The target is the hydrogenase maturation factor HypA from Pseudomonadota.

Target sequence: MHELSIARSLIDLASEYAEENRACGVDHIFVRLGVLSGMLRPLHFCFTSAAKGTVCEGATLDIEEVPVTVRCANCGQEGVPVNRHSLRCPKCFSTTVRIVTGNEMQLVSIKVNTARDSHEHLC

Starting minibinder sequence: QISKSEVFKEIRKLERQVAREAGYPLEVDPETGKEEIPVVAGSFSQENVAKNIDERIEIFKKQKNSEDYKELKKYRKIFKKLSQ

The predicted pose of the binder on its target:
């Protein structure tokens, strides 16, 4: 399943950062997810299942939704397109636009639980 | 000869070192006491490993005099050759 594969990639990346920083577990995972990625709802639903048995199990997935913006090749205007479905320039209505935002699938940060300096219980 | 996998591991290590030099330290959430680890250019789309590396190099270009930054760019060139 494509969305499960994406969720596994996120968890693998977050787990790598946690391990590199000697964390016992991951408490929060912060992502930026563009509306054009198609993953806003699927990632949220797949995350809990994909995280089981990993250092990310039980972590809160915090998603920042990133809206669509475009830059017009015709007039140079940057902004929110007239219609999200047709992606037209807000000034001249040209369809010749470059997507500036809206396709993000980015891990931003993680909040972790770390062992203290003394004898901590094992994670 | 160094493998593509070994070059990639070295790139990841150097990226973290350069990020620390650029002022991306661990932050402690004052409300919970939990540590926050920033991830720079952390696309988890499967197609974009090389693009993530290139984006990080651009983000950290103010560190151009850092030895770690210079080494990162060197290993990125090696990675590109091994990927062709």
């Amino acid at each position: 399943m494509h969305e499960l594969s994406i969720a596994r990639s996120l968890i693998d990346l977050a787990s790598e950062y946690a391990e590199e920083n000697r964390a016992c577990g991951v408490d929060h995972i912060f992502v930026r997810l563009g509306v054009l990625s198609g993953m806003l709802r699927p990632l949220h639903f797949c995350f809990t299942s994909a995280a089981k048995g990993t250092v990310c199990e039980g972590a809160t997935l915090d998603i920042e939704e990133v809206p669509v913006t475009v830059r017009c090749a015709n007039c140079g205007q940057e902004g929110v397109p007239v219609n999200r479905h047709s992606l037209r320039c807000p000034k001249c209505f040209s369809t010749t636009v470059r997507i500036v935002t809206g396709n993000e699938m980015q891990l931003v940060s993680i909040k972790v639980n770390t062992a203290r300096d003394s004898h901590e219980h094992l994670c | 000869q160094i493998s593509k996998s070994e070059v990639f591991k070295e790139i990841r290590k150097l990226e973290r070192q350069v990020a620390r030099e650029a002022g991306y330290p661990l932050e402690v959430d004052p409300e919970t006491g939990k540590e926050e680890i920033p991830v720079v250019a952390g696309s988890f789309s499967q197609e974009n490993v090389a693009k993530n590396i290139d984006e990080r190099i651009e983000i950290f270009k103010k560190q151009k005099n850092s030895e770690d930054y210079k080494e990162l760019k060197k290993y990125r060139k090696i990675f590109k050759k091994l990927s062709q």

All structures and binding effects described here are computed, and none has been measured.

The first round makes three substitutions in the binder: p.Arg16Tyr, p.Glu36Ser and p.Phe44Gln. Arg16, on the first helix, only grazes the target's Glu16, Tyr17 and Glu20. Glu36, on a strand, hydrogen-bonds to the target's Ser109 and lies against Lys111. Phe44, in a loop, nestles among the target's Ile6, Ser9, Leu10, Val31, Met105, Gln106 and Leu107, with a backbone hydrogen bond to Met105. The variant is a poorer predicted binder, and the starting sequence remains the working design. No reliable pose emerges, so there are no new contacts to read. A polar amide in a largely hydrophobic pocket is a natural suspect, but the three changes cannot be separated.

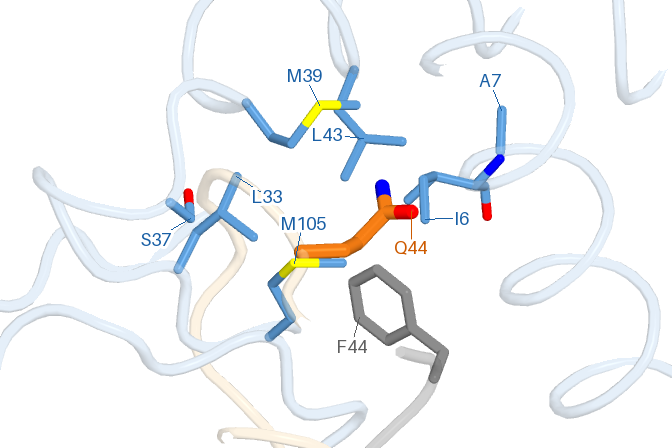
Binder p.Phe44Gln, overlaid on the earlier pose near target Ile6, Leu33 and Met105, with the old side chain in gray, the new one in orange and target residues in blue. In every panel, a dashed line is a polar contact in that particular model; the text counts only contacts that most of the models share.

Round two tries p.Ala41Leu, at a binder loop position that makes no consistent contact with the target. This is predicted to weaken binding, and the alanine stays. The complex is too uncertain to interpret. With no side-chain contact to lose, the cost may come from fitting a larger residue into the loop, though the contacts offer no explanation.

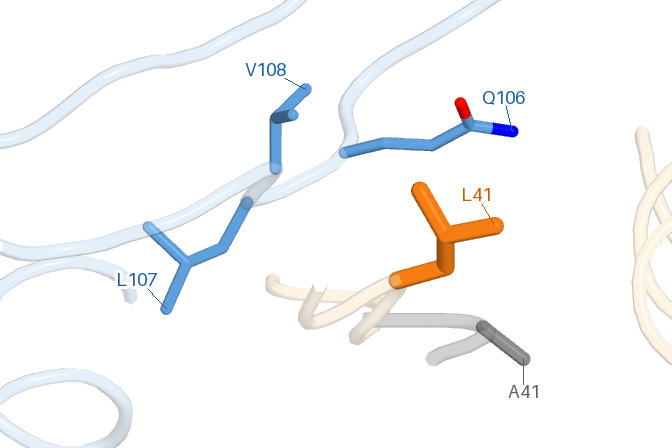
Binder p.Ala41Leu beside target Gln106, Leu107 and Val108.

Round three pairs p.Leu26Arg with p.Glu36Pro. The binder's Leu26 sits in a loop and brushes the target's Asn21, while Glu36 is the strand residue that bonds to the target's Ser109. Together they are expected to hurt, and neither is kept. The variant finds no convincing placement. Proline lacks an amide hydrogen and fits poorly in most strands, so it could disturb the pairing with the target, but the arginine may contribute too.

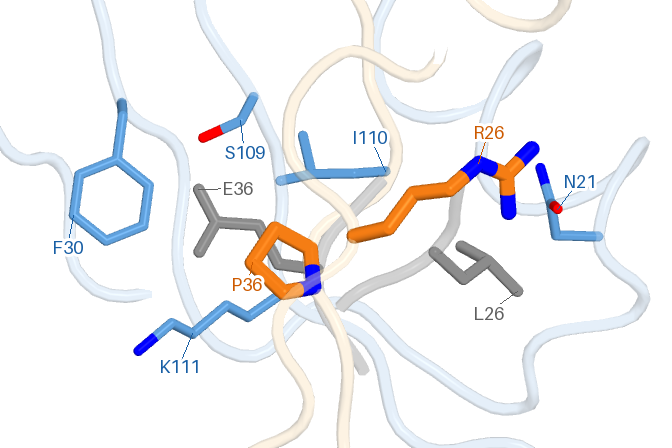
Binder p.Glu36Pro and p.Leu26Arg with target Asn21, Ser109, Ile110 and Lys111.

In round four, p.Glu36Lys reverses the charge next to the target's Ser109 and Lys111, and p.Phe44Asp replaces the ring that rests on the target's Ile6, Leu10 and Leu107. The result is a poorer predicted binder, which is set aside. Without a dependable pose I can only argue from chemistry: the lysine could repel the target's Lys111, and burying a carboxylate among hydrocarbon side chains is usually costly.

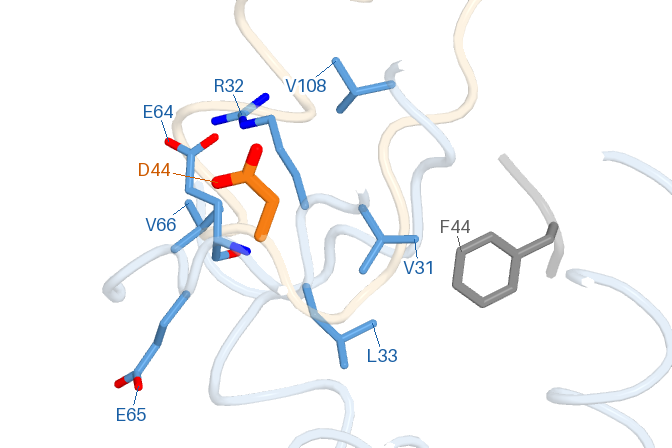
Binder p.Phe44Asp, overlaid on the earlier pose near target Val31, Leu33 and Val108.

Round five combines p.Arg12Met and p.Gly42His. The binder's Arg12, on the first helix, forms a salt bridge with the target's Glu16, and its loop residue Gly42 makes a backbone hydrogen bond with the target's Leu107. Predicted binding weakens, so the working design is unchanged. The model cannot settle on a pose. Methionine cannot make the salt bridge, and histidine may crowd a close backbone approach or resist a conformation that glycine allows. Either would be a plausible cause.

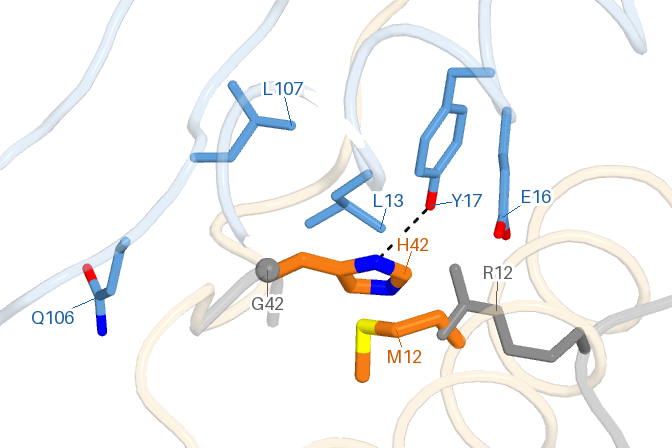
Binder p.Gly42His and p.Arg12Met with target Leu13, Glu16, Tyr17 and Leu107.

Round six makes p.Phe44Met alone, at the binder position lodged between the target's helix residues Ile6 and Leu10 and its strand residues Val31, Met105 and Leu107. It is expected to hurt and is dropped. Again the arrangement of the chains is uncertain. Methionine is hydrophobic but slender and flexible, which suggests that this pocket needs more than a greasy side chain.

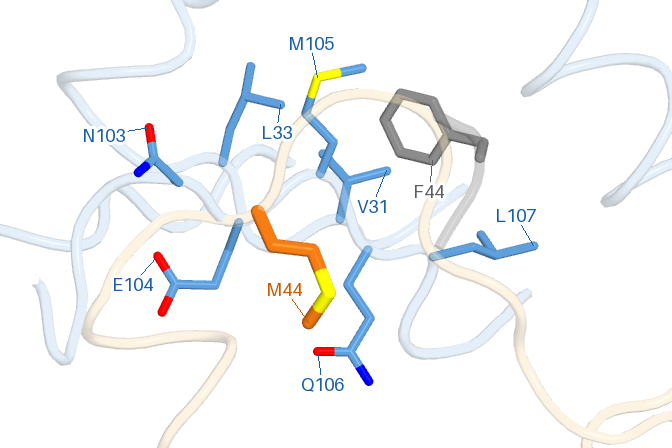
Binder p.Phe44Met, overlaid on the earlier pose near target Val31, Met105 and Leu107.

Round seven puts a branched aliphatic residue into the same pocket with p.Phe44Leu. This too is a poorer predicted binder, and the phenylalanine is retained. No trustworthy complex results. Taken with the methionine, it implies that the size and flat shape of the ring matter in bridging the target's helix and strands.

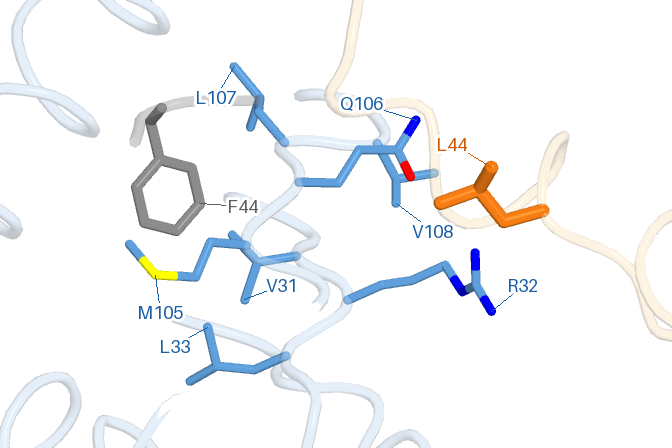
Binder p.Phe44Leu, overlaid on the earlier pose near target Val31, Met105, Gln106 and Leu107.

Round eight tests p.Ile37Ala. The binder's Ile37, just past the strand, packs against the target's Asn21, Ile110 and Val112 and shares a backbone hydrogen bond with Ile110. The substitution is predicted to weaken binding and is not carried forward. The variant has no well-defined pose. Alanine could still make the backbone bond, so the likely loss is the hydrophobic bulk that covers the target's Ile110 and Val112.

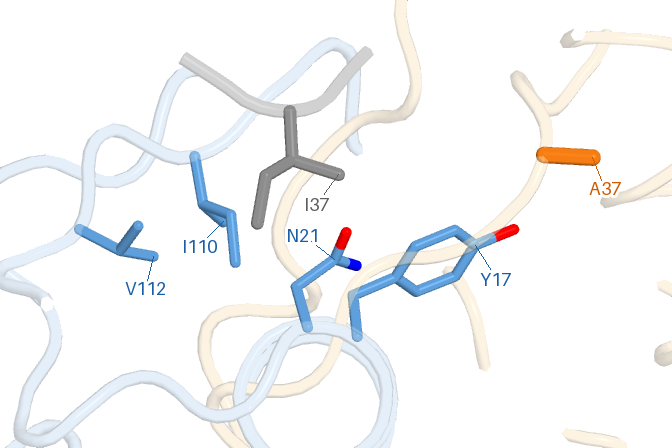
Binder p.Ile37Ala, overlaid on the earlier pose near target Tyr17, Asn21, Ile110 and Val112.

Round nine brings together p.Lys34Asn, p.Glu36Gln and p.Phe44Leu. On the binder's strand, Lys34 forms a salt bridge with the target's Asp27 and a hydrogen bond to Asn113, and Glu36 contacts the target's Ser109 and Lys111. Phe44 occupies its pocket beside the target's Met105. The combination is expected to hurt, leaving the working design as it is. Its placement on the target is unresolved. The leucine is unfavorable by itself, so this says little about the two amides except that they do not rescue it.

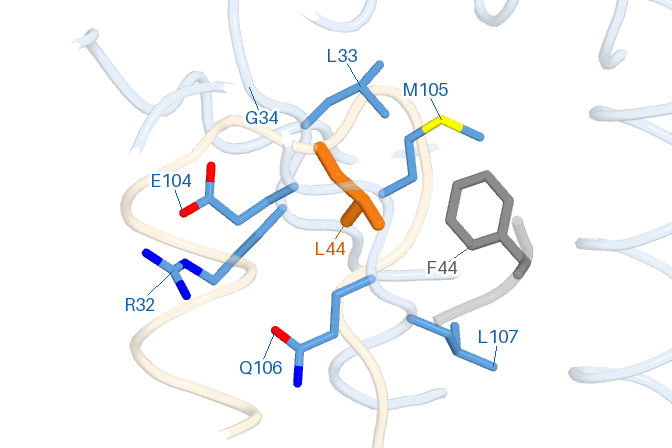
Binder p.Phe44Leu, overlaid on the earlier pose near target Leu33, Met105 and Leu107.

In round ten the substitution is p.Arg56Glu, on the binder's second helix, where the arginine makes only glancing contact with the target's Tyr17. The variant is a poorer predicted binder and is discarded. It yields no credible pose, and so faint a contact does not explain why. The charge reversal might disturb the binder's own fold or be unwelcome near the target's acidic residues.

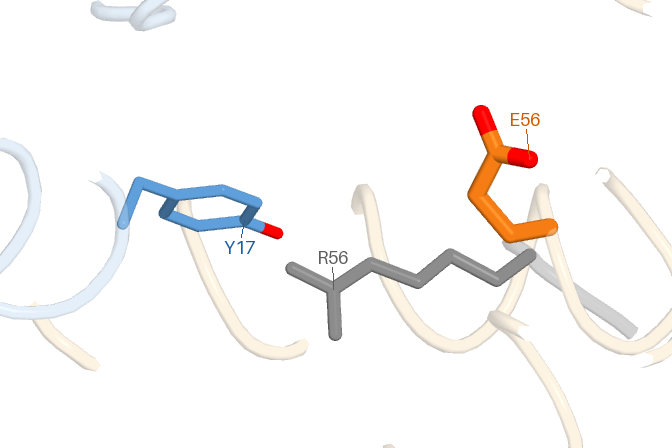
Binder p.Arg56Glu, overlaid on the earlier pose beside target Tyr17.

Round eleven changes neighboring residues on the binder's strand with p.Lys34Ile and p.Glu35Ile. Lys34 engages the target's Asp27 and Asn113, while Glu35 pairs through its backbone with the target's Val112 and touches Thr114. This is a far better predicted binder, and it becomes the working design. The pose shifts, with the strand sliding along its partner by two residues. Ile35 now pairs with the target's Ile110 and packs against Tyr17, Asn21 and Ile110, much as the binder's Ile37 did before. Ile34 lies against the target's Lys111.

Elsewhere, binder Arg20 gains a salt bridge with target Glu20, binder Leu26 settles on target Tyr17, and binder Arg12 meets target Leu13. Binder Glu36 lets go of target Ser109, and binder Ile37 leaves target Asn21. Isoleucine favors strand conformations and offers a nonpolar surface, which probably stabilizes the new register, although the two substitutions share the credit.

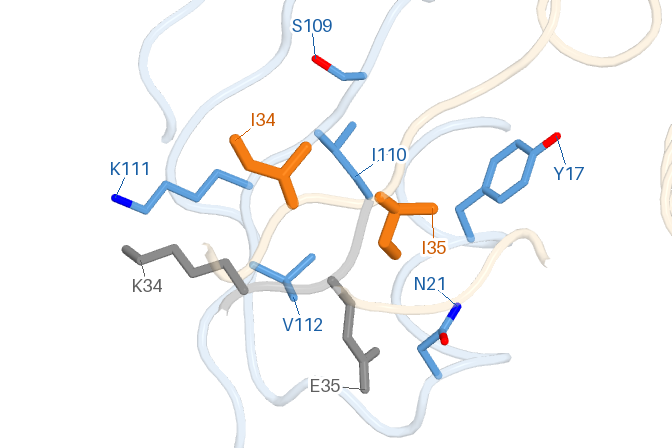
Binder p.Glu35Ile and p.Lys34Ile, with the old binder overlaid on the new pose, near target Tyr17, Asn21, Ile110 and Lys111.

Round twelve alters the binder's loop with p.Ala41Val, p.Ser43Gln and p.Ser45Phe. In the current pose, Ala41 hydrogen-bonds through its backbone to the target's Tyr17, Ser43 skims the target's Leu13 and Met105, and Ser45 rests on Met105. The set is predicted to strengthen binding, and all three enter the working design. Val41 keeps the backbone bond, Gln43 adds a light touch on the target's Gln106, and Phe45 reaches the target's His2 and Ile6 as well as Met105. Binder Phe44 recovers its backbone bond with target Met105, while binder Arg12 comes off target Leu13. The loop may be better seated, but this round cannot say which change is responsible.

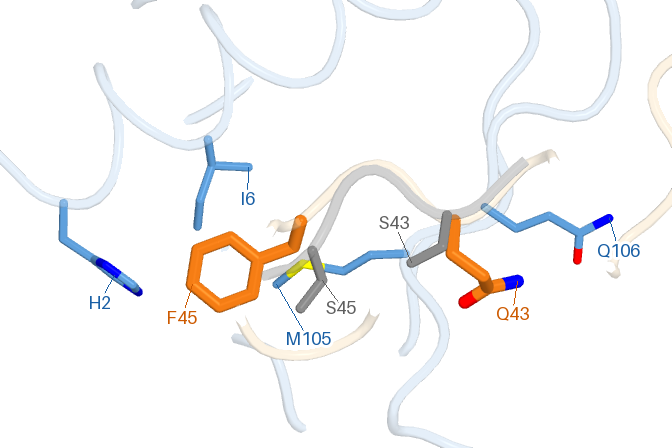
Binder p.Ser45Phe and p.Ser43Gln with target His2, Ile6, Met105 and Gln106.

Round thirteen reverts one of these with p.Phe45Ser, removing the binder ring that lies on the target's His2, Ile6 and Met105. The reversion is expected to help and joins the working design. Ser45 touches only the target's Met105, but the neighboring binder residue Gln46 now packs and hydrogen-bonds with the target's Ser9. Binder Arg12 loses its salt bridge to target Glu16. The small residue probably lets the start of the second helix sit more comfortably, despite making fewer contacts itself. It also follows that the previous gain does not need the phenylalanine and rests on Val41, Gln43 or both.

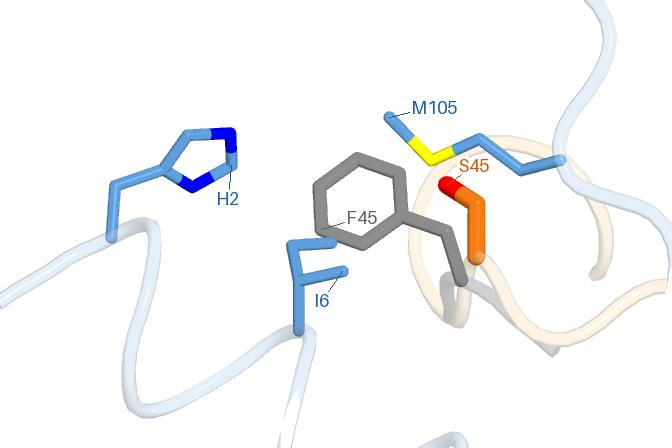
Binder p.Phe45Ser with target His2, Ile6 and Met105.

Round fourteen makes two conservative substitutions, p.Arg16Lys and p.Glu47Asp. By now the binder's Arg16 packs against the target's Glu16 and Tyr17 and forms salt bridges with Glu16 and Glu20. Its Glu47, on the second helix, just reaches the target's His2. Predicted binding weakens sharply, and both are rejected. Lys16 keeps the salt bridges and the contact with the target's Tyr17, while Asp47 has no steady partner. Binder Arg12 regains target Leu13 and Glu16, but binder Gln46 loses target Ser9. These modest differences do not readily account for so large a drop, and either substitution could be behind it.

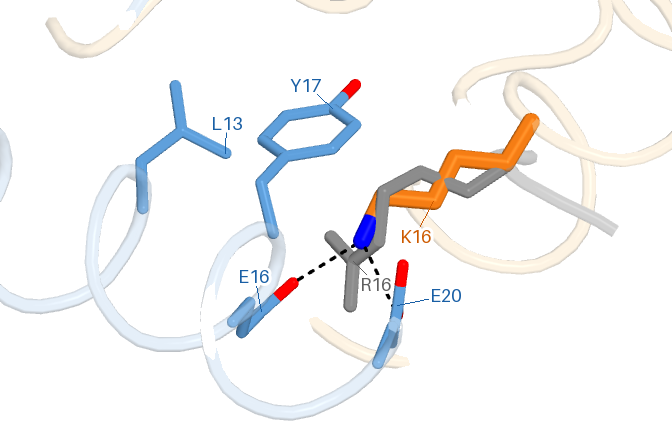
Binder p.Arg16Lys with target Leu13, Glu16, Tyr17 and Glu20.

Round fifteen couples p.Arg16Leu with p.Ile35Gln. The first replaces the binder's link to the target's Glu16 and Glu20, and the second replaces the residue packed against the target's Tyr17, Asn21 and Ile110. The variant is a much poorer predicted binder, so the working design stands. No pose can be assigned with confidence. The likely reason is that a charge is taken from an acidic patch while a polar group is put into a largely nonpolar one, in unknown shares.

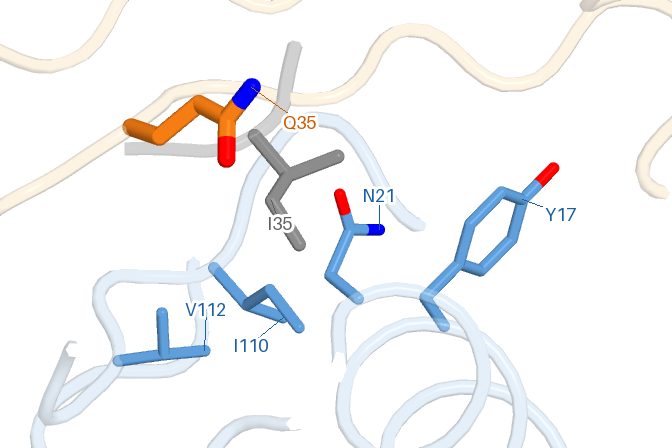
Binder p.Ile35Gln, overlaid on the earlier pose near target Tyr17, Asn21, Ile110 and Val112.

Round sixteen makes p.Ile35Thr, again at the strand position facing the target's Tyr17 and Ile110, together with p.Ile78Leu, on the binder's third helix and without any steady target contact. The pair is expected to hurt badly and is not adopted. The pose shifts, and the strand returns to its starting register: Thr35 pairs with the target's Val112 and touches Thr114, and binder Glu36 finds target Ser109 again. Binder Leu26 leaves target Tyr17, and both it and binder Val28 lose their backbone bonds to target Asn21. Leu78 stays clear of the target. Threonine shares isoleucine's branching but is smaller and polar, so I infer that hydrophobic bulk at position 35 holds the register, though an indirect effect of Leu78 is not excluded.

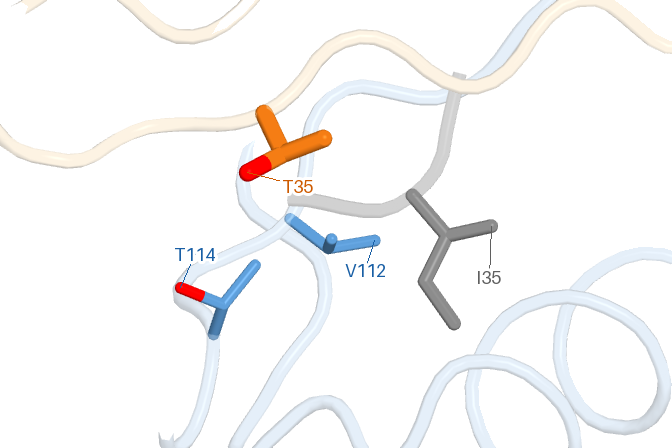
Binder p.Ile35Thr, with the old binder overlaid on the new pose, beside target Val112 and Thr114.

The best design overall is the one from round thirteen, carrying p.Lys34Ile, p.Glu35Ile, p.Ala41Val and p.Ser43Gln. It is a far better predicted binder than the start, and its interface is modelled with confidence.

Final sequence: QISKSEVFKEIRKLERQVAREAGYPLEVDPETGIIEIPVVVGQFSQENVAKNIDERIEIFKKQKNSEDYKELKKYRKIFKKLSQ

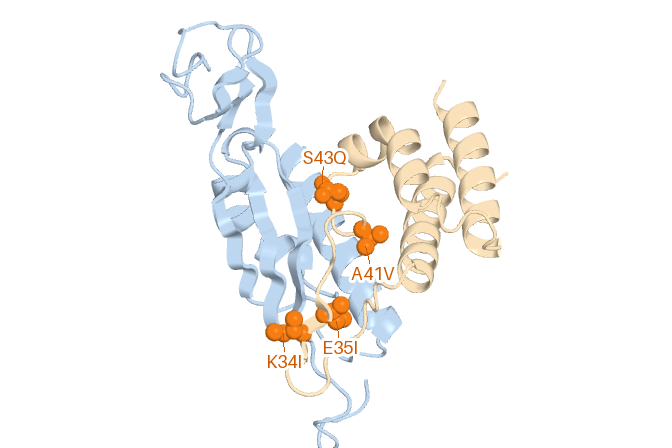
The whole final complex, with the target in pale blue, the binder in pale orange and the side chains that differ from the start as orange spheres.

For this target, the predictions favor a binder that runs along the strand from Met105 to Val112 and fills the nonpolar space between that strand and the neighboring helix. Binder Gly33, Ile35, Ile37, Gly42 and Phe44 pair through their backbones with target Val112, Ile110, Val108, Leu107 and Met105, respectively. Position 35 appears to need a sizeable hydrophobic side chain against the target's Tyr17 and Ile110, with isoleucine beside it at 34. Isoleucine is also favored at 37, where it ends up on the target's Tyr17 and Leu107. Position 44 prefers phenylalanine in the pocket lined by the target's Ile6, Leu10, Val31 and Leu107, although the alternatives are tested only on the starting design.

Around this core, the favored binder has arginines at 16 and 20 facing the target's Glu16 and Glu20, and Leu26 and Val28 against the target's Tyr17 and Asn21. It carries Val41 and Gln43 in the loop, and a small Ser45 next to the Gln46 that bonds to the target's Ser9. The predictions argue against polar residues at 35, smaller or nonaromatic ones at 44, alanine at 37, leucine at 41, phenylalanine at 45 and glutamate at 56. More tentatively, since they are tested only in combination, they also disfavor proline in the strand and replacements for Gly42 or Arg16.